# Tuning a nanobody against a putative Se/S carrier protein

The target is a putative Se/S carrier protein-like domain-containing protein from Syntrophomonadaceae, possibly just one domain of it.

Target sequence: MSNLIKAEKYALFTFNTTSHALKAEKVLKALGAEFLIVPTLREISSSCGLSVKLSWENIEKYYNDLLENKVPVEGVFRVEKEGKKNNITKIEMA

Starting nanobody, numbered sequentially along the chain: QVQLVESGGGLVQAGGSLRLSCAASGSIFSTYINGWYRQAPGKQRELVAAIFSDGQPFYADSVKGRFTLSRDNAKNTVYLQMNSLKPEDTAVYYCNVAAPDWYWGQGTQVTVSS

The two are predicted to dock like this:
């Protein structure tokens, strides 16, 4: 939990609507997932201003958990902070 | 750099009110996203309220109608007015600024007794 808050290497899920982001939060909490709801980074173009922050190693699991619970994810991004800048890579999920 | 200082927490009876303040020191651009989070013991930190860059407020369902977020750009201060407090609102409250990364304050304790 506290490690994710300060993490400089992490992933973000974006959502089409605030309702989808909130449903994602509810699903992930029920599954005991480690995540944080955060404002979407300004560098990321997204329809909704809320994102799910998670560890890189959990991307596939949590994405599939959300899919199985009918929560659509708009985009998946890996982020690595380098000084004052973020290196952001959009990931295409299979 | 952004430094955030929360204040206004305390002990209050159920049904009471508190007003939290988050004062930012250093330069803050008005386009930053500002929010309040809370963390109860043994729970994950959760978003309570946020004001987005377009000025739209967001409130978690558990606090809608009871909490009001406001921002005073001249004072670089964000406020959370908490009314009709419940024991379930007991937590450490953290303010947050997204600029361009997320910055957190030290937290202020809110305790609501039944």
């Amino acid at each position: 939990m506290s490690n994710l808050i300060k993490a400089e290497k992490y992933a973000l899920f974006t959502f089409n609507t605030t309702s989808h982001a909130l449903k994602a939060e509810k699903v992930l909490k029920a599954l005991g997932a480690e995540f944080l709801i955060v404002p979407t980074l300004r560098e990321i173009s997204s329809s909704c201003g809320l994102s799910v922050k998670l560890s890189w190693e959990n991307i596939e699991k949590y994405y599939n958990d959300l899919l199985e619970n009918k929560v659509p994810v708009e985009g998946v991004f890996r982020v690595e902070k380098e000084g004052k800048k973020n290196n952001i890579t959009k990931i295409e999920m299979a | 750099q952004v430094q955030l200082v929360e204040s206004g927490g305390g002990l209050v009876q159920a049904g009471g009110s508190l007003r939290l303040s988050c004062a930012a020191s250093g330069s803050i651009f008005s386009t930053y996203i500002n929010g309040w989070y809370r963390q109860a013991p043994g729970k994950q930190r959760e978003l309570v309220a946020a004001i987005f860059s377009d000025g739209q407020p967001f409130y978690a369902d558990s606090v809608k109608g009871r909490f009001t977020l406001s921002r005073d750009n001249a004072k670089n201060t964000v406020y959370l007015q908490m009314n009709s407090l419940k024991p379930e609102d007991t937590a450490v409250y953290y303010c947050n600024v997204a600029a361009p990364d997320w910055y957190w304050g030290q937290g202020t304790q809110v305790t609501v007794s039944s």

Every complex here is a computer model, and every binding outcome is a prediction rather than a measurement.

## Mutant 1: Asp101Arg

The nanobody's Asp101, in CDR3, forms a salt bridge with target Lys81 and a hydrogen bond to target Asn86. Arginine brings a large predicted loss, with no reliable binding pose. Placing a positive charge beside the lysine probably turns attraction into repulsion.

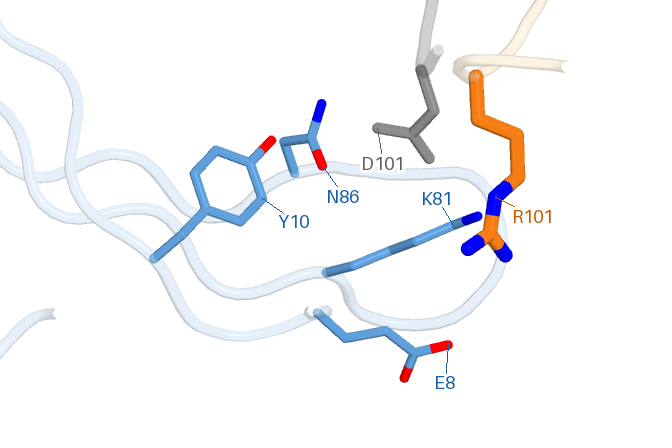
Asp101Arg overlaid on the parent pose near target Lys81 and Asn86, with the old side chain gray, the new one orange and target residues blue. Each close-up shows one of several predicted models, with close polar atoms joined by dashes; only those that persist from model to model count as bonds in the text.

## Mutant 2: Tyr32Met

Tyr32, in CDR1, only grazes target Arg42. With methionine, predicted binding is essentially unchanged. Met32 makes no lasting contact, suggesting that the tyrosine contributes little.

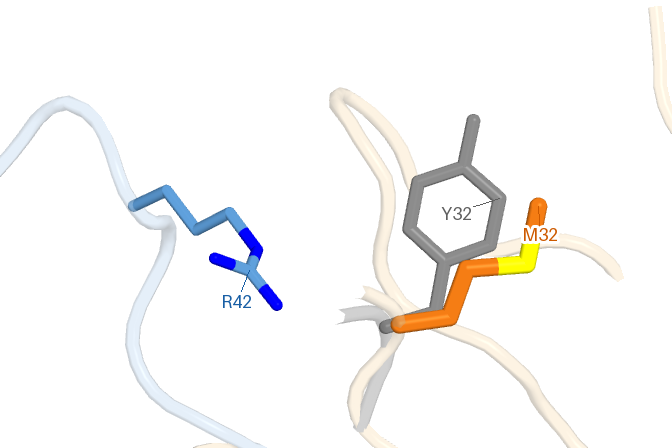
Tyr32Met beside target Arg42.

## Mutant 3: Trp102Asn

CDR3's Trp102 nestles among target Tyr10, Leu12, Val38, Pro39, Leu41 and Lys53, and hydrogen-bonds to the Pro39 backbone. Predicted binding falls sharply with asparagine, and the pose becomes uncertain. A small polar side chain likely leaves this largely hydrophobic pocket unfilled.

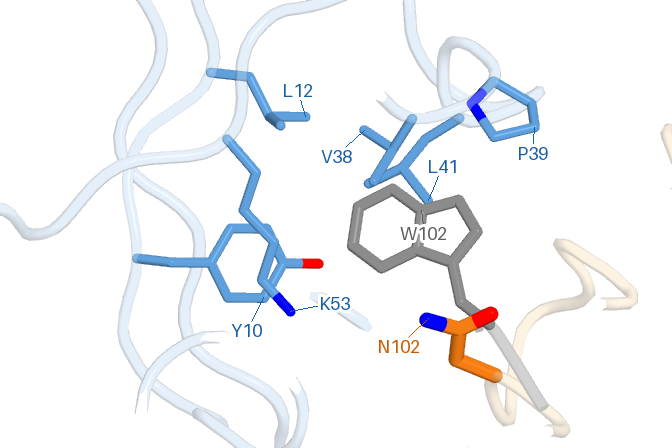
Trp102Asn on the parent pose, among target Tyr10, Leu12, Val38, Pro39, Leu41 and Lys53.

## Mutant 4: Thr31Lys

Thr31, in CDR1, has no stable contact with the target. Lysine leaves predicted binding about where it was. It finds no partner either, which may be why the added charge is tolerated.

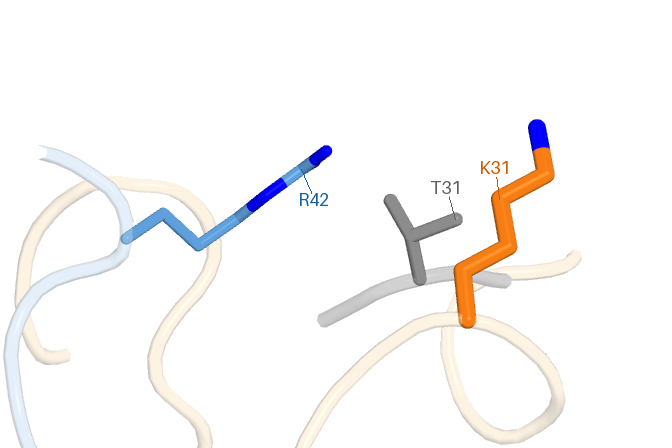
Thr31Lys with target Arg42.

## Mutant 5: Phe58Ser, Ala98Lys, Pro100Ile

Phe58, in CDR2, rests on Thr18 and Leu22 of a target helix. In CDR3, Ala98 lies against target Pro39, while Pro100 brushes target Leu41 and Glu43.

The result is a large predicted loss, without a dependable pose. Stripping away the aromatic ring or crowding a charge against the proline could each hurt, but the three changes cannot be separated.

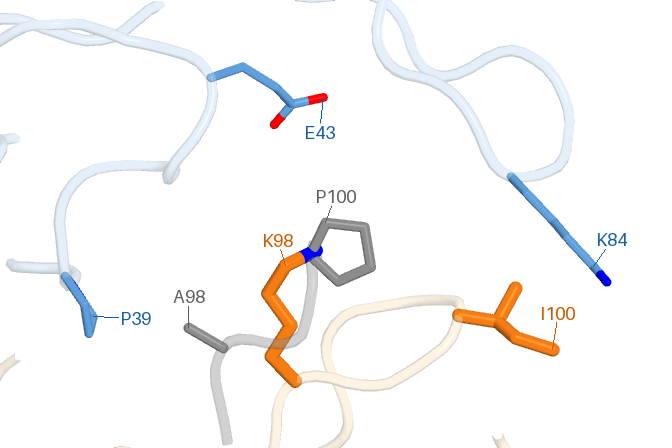
Ala98Lys and Pro100Ile on the parent pose, near target Pro39, Glu43 and Lys84.

## Mutant 6: Trp102Leu

Leucine replaces the tryptophan in the pocket around target Tyr10 and Leu41. Predicted binding is greatly reduced, and no convincing pose emerges. Being hydrophobic is apparently not enough: leucine lacks both the broad ring and the ring NH that can donate a hydrogen bond.

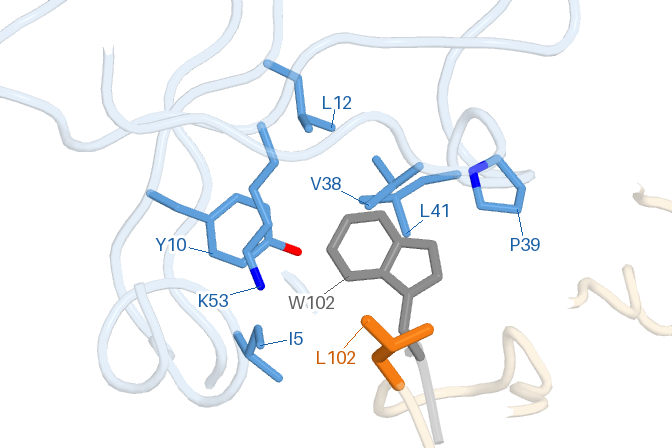
Trp102Leu on the parent pose, with target Tyr10, Leu12, Pro39, Leu41 and their neighbors.

## Mutant 7: Tyr32Phe

This change removes the hydroxyl from the tyrosine that skims target Arg42. Predicted binding holds level. Phe32 has no persistent contact, so the hydroxyl seems dispensable.

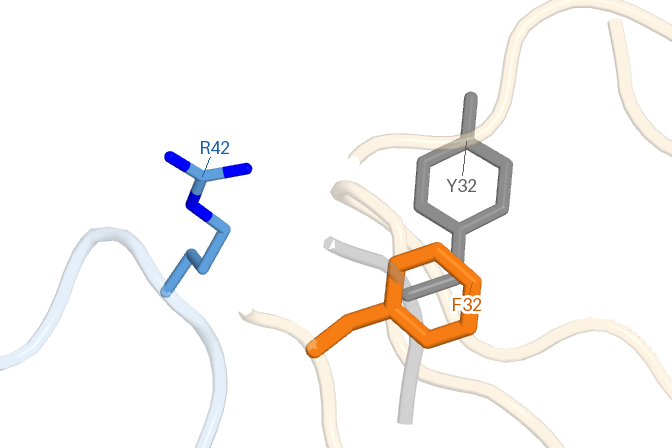
Tyr32Phe beside target Arg42.

## Mutant 8: Asp101Thr

Threonine takes the place of the aspartate paired with target Lys81 and Asn86. A large predicted loss follows, and the model cannot settle on a pose. Since even a neutral replacement is costly, the negative charge itself probably matters.

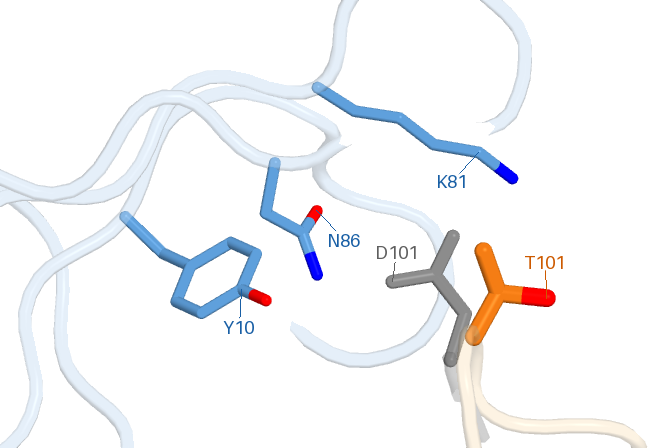
Asp101Thr on the parent pose, near target Tyr10, Lys81 and Asn86.

## Mutant 9: Pro100Asp

Pro100 makes only glancing contact with target Leu41 and Glu43. Aspartate gives a predicted gain, and this mutant replaces the starting design as the parent sequence.

The Asp100 backbone hydrogen-bonds to target Asn86, and the nanobody's Ala99 gains a backbone-to-backbone bond with target Arg42. Meanwhile, Asp101 loses its bond to Asn86, and Trp102 its packing against Pro39. Removing the rigid proline may let CDR3 settle more comfortably.

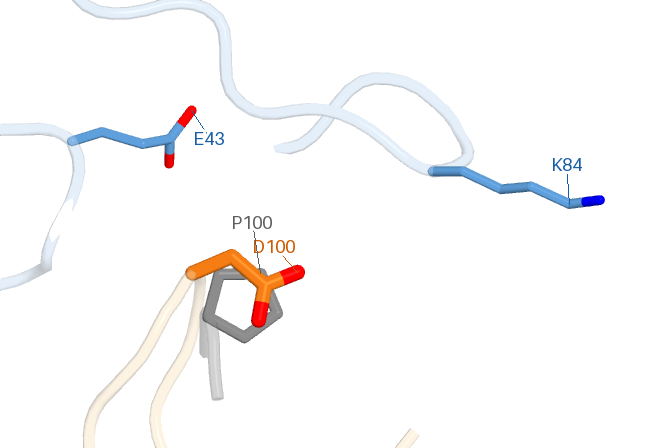
Pro100Asp near target Glu43 and Lys84.

## Mutant 10: Phe58Asp, Asp100Ser, Trp102Gln

In the parent sequence, Phe58 leans on target Leu22, Asp100 bonds to target Asn86 through its backbone, and Trp102 fills its pocket. Predicted binding drops steeply, leaving no trustworthy pose. Earlier mutants make the missing tryptophan a likely cause, though the other changes may contribute.

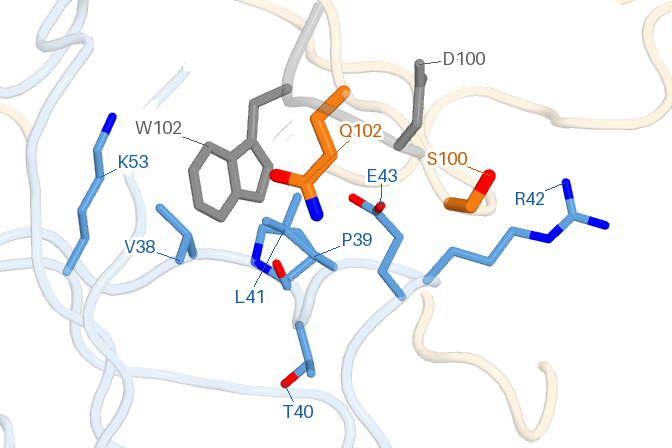
Trp102Gln and Asp100Ser on the parent pose, by target Val38 through Glu43 and Lys53.

## Mutant 11: Ile33Leu, Ala99Ser, Asp101Ala

CDR1's Ile33 sits against target Pro39, Ala99 shares a backbone bond with target Arg42, and Asp101 pairs with target Lys81. Together, these changes reduce predicted binding.

Ser99 keeps the backbone bond, but Leu33 hardly reaches Pro39, Ala101 merely grazes target Leu41, and framework Trp104 slips off target Leu36. The missing salt bridge plausibly explains part of the loss.

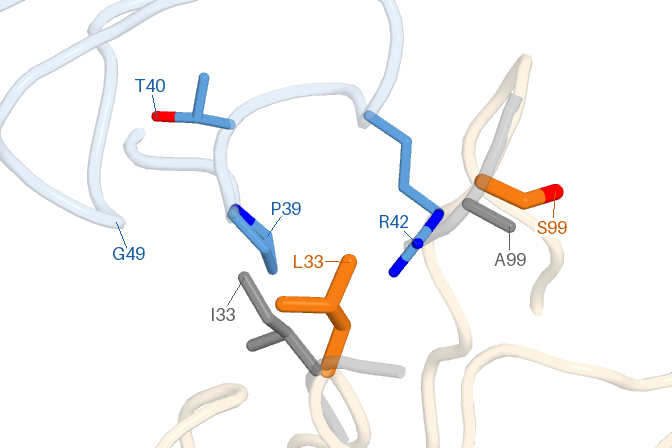
Ile33Leu and Ala99Ser near target Pro39, Thr40, Arg42 and Gly49.

## Mutant 12: Phe52Met, Phe58Leu, Asn96Ser

In CDR2, Phe52 covers target Gly49 and Leu50, and Phe58 touches target Leu22. CDR3's Asn96 just reaches target Pro39. Predicted binding is about the same, and the parent sequence stays.

Met52 preserves its contacts, Leu58 meets target Thr18 and Leu50, and Ser96 makes no regular contact. The bond from Ala99 to target Arg42 disappears. This patch seems to accept nonaromatic hydrophobic side chains.

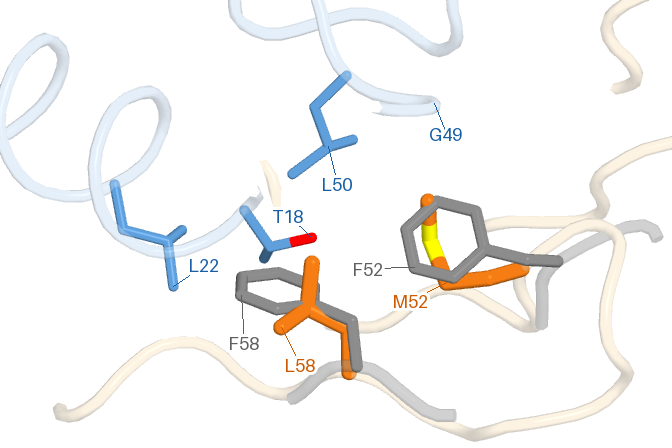
Phe52Met and Phe58Leu against target Thr18, Leu22, Gly49 and Leu50.

## Mutant 13: Ala98Leu

Ala98 offers target Pro39 only a methyl group. With leucine, predicted binding is improved, and the change joins the parent sequence.

Leu98 reaches both Pro39 and Leu41 on the target, and framework Arg45 gains contact with target Leu36. The extra nonpolar packing apparently outweighs the loss of the backbone bonds made by Ala99 and Asp100.

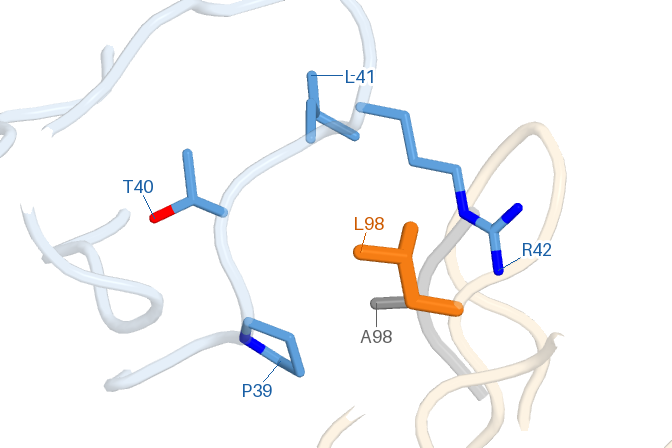
Ala98Leu beside target Pro39, Thr40, Leu41 and Arg42.

## Mutant 14: Tyr32Asp, Asn34Asp, Phe58Leu

Tyr32 grazes target Arg42, its CDR1 neighbor Asn34 has no stable partner, and Phe58 rests on target Leu22. The combination yields a predicted gain and becomes the parent sequence.

Asp32 forms a salt bridge with Arg42, Leu58 contacts target Thr18 and Leu22, and Asp34 stays unengaged. Ile33 picks up target Gly49 as Phe52 lets go of it, and Thr31 loses a backbone bond to Arg42. The new charge pair is an appealing explanation, but it is not tested alone.

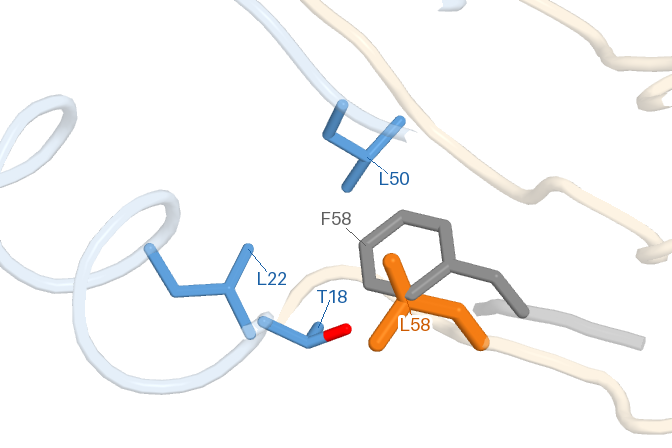
Phe58Leu against target Thr18, Leu22 and Leu50.

## Mutant 15: Trp102Glu

Glutamate replaces the tryptophan lying between target Tyr10, Leu41, Lys53 and their neighbors. The predicted loss is large, with no credible pose. Any attraction to Lys53 is probably too little to pay for a charge in a greasy pocket and the missing ring.

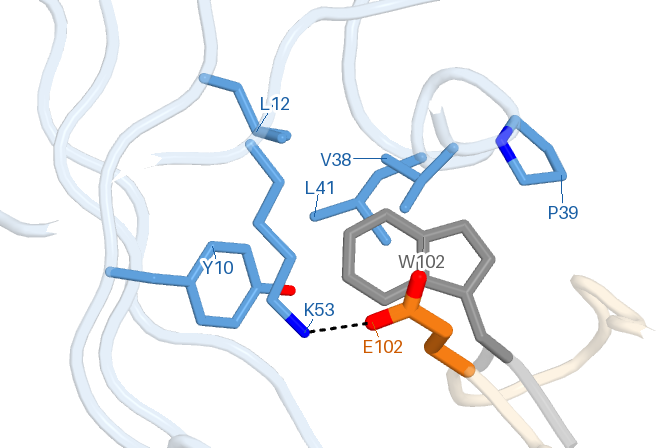
Trp102Glu on the parent pose, among target Tyr10, Leu12, Val38, Pro39, Leu41 and Lys53.

## Mutant 16: Ser30Gly, Ile33Gln, Tyr103Met

In CDR1, the Ser30 backbone bonds to target Arg42, and Ile33 contacts target Pro39 and Gly49. CDR3's Tyr103 has no lasting target contact. Predicted binding improves, so all three changes enter the parent sequence.

Gln33 still lies against Pro39 and adds a hydrogen bond to the Gly49 backbone, while Gly30 and Met103 make no steady contacts. Asp32, Leu47 and Phe52 gain packing on target Arg42, Leu50 and Gly49, respectively. Glutamine's mix of a nonpolar stem and a polar tip may help, though the credit belongs to the set.

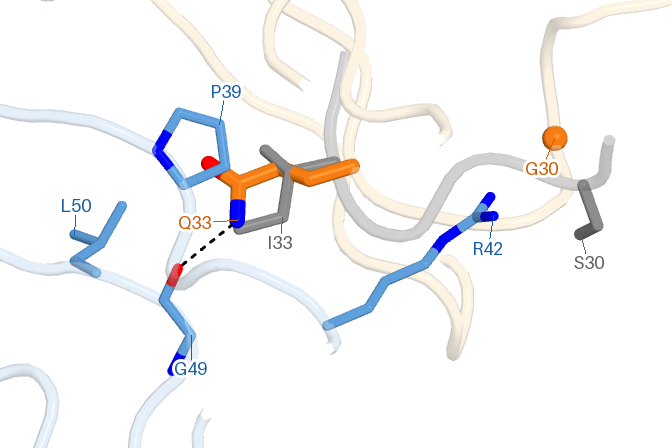
Ile33Gln and Ser30Gly near target Pro39, Arg42, Gly49 and Leu50.

## Mutant 17: Leu98Met

Leu98 now lies along target Pro39, Leu41 and Arg42. Methionine makes little difference to predicted binding, so leucine stays. Met98 covers the same residues, suggesting that either side chain fills the space. It also adds a backbone bond to Arg42, without evident benefit.

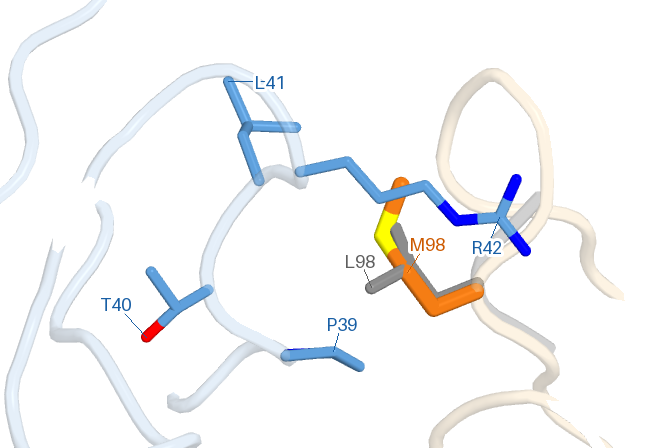
Leu98Met beside target Pro39, Thr40, Leu41 and Arg42.

## Mutant 18: Asp32Leu, Ala99Thr, Asp100Ile

All three positions engage target Arg42 in the parent sequence, the aspartates through salt bridges and Ala99 through its backbone. Predicted binding is much reduced.

Leu32 still rests on the arginine, but Thr99 scarcely meets it, and Ile100 only brushes target Leu41, Glu43, Lys84 and Asn86. Losing the polar network around Arg42 is the likely cause.

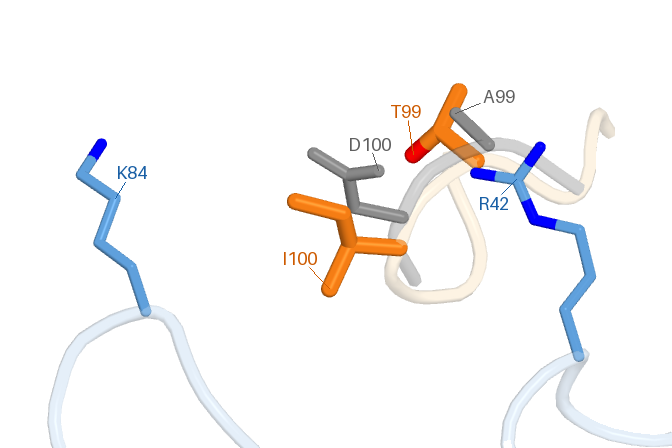
Asp100Ile and Ala99Thr near target Arg42 and Lys84.

## The resulting design

Mutant 16 is the best overall, with a confidently modeled interface and a large predicted gain over the start. It carries Ser30Gly, Tyr32Asp, Ile33Gln, Asn34Asp, Phe58Leu, Ala98Leu, Pro100Asp and Tyr103Met.

Final sequence: QVQLVESGGGLVQAGGSLRLSCAASGSIFGTDQDGWYRQAPGKQRELVAAIFSDGQPLYADSVKGRFTLSRDNAKNTVYLQMNSLKPEDTAVYYCNVLADDWMWGQGTQVTVSS

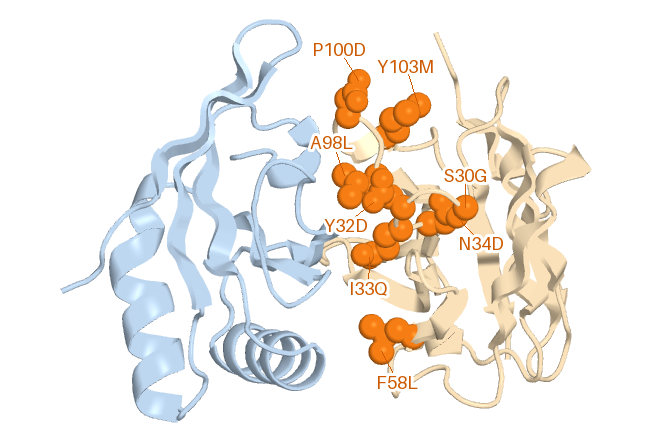
The final complex, with the target pale blue, the nanobody pale orange and the changed side chains as orange spheres.

## What this target wants

Above all, the predictions favor two CDR3 anchors: Trp102 in the pocket around target Tyr10, Leu12 and Leu41, and Asp101 opposite target Lys81. Avoid smaller or charged substitutes for the tryptophan, and neutral or positive ones for the aspartate.

Nearby, they favor leucine or methionine at nanobody position 98, over target Pro39 and Leu41. Aspartates at 32 and 100 suit target Arg42, and the mutant that makes both hydrophobic fares poorly. Glutamine at 33 can combine packing with a bond to the target backbone. CDR2 positions 52 and 58 accept aromatic or aliphatic side chains against target Leu50 and Leu22. Polar residues at 58 appear only in combinations with large predicted losses, so their own effect is unclear.

The framework also carries much of the modeled interface. Tyr37 and Gln44 bond to the target backbone, while Arg45, Leu47 and Trp104 cover a surface formed by target Ile5, Leu36, Ile37 and Leu50. Glu46 and Asp61 pair with target Lys29 and Lys26. These framework positions are untested here, so the cautious reading of the predictions is to keep them.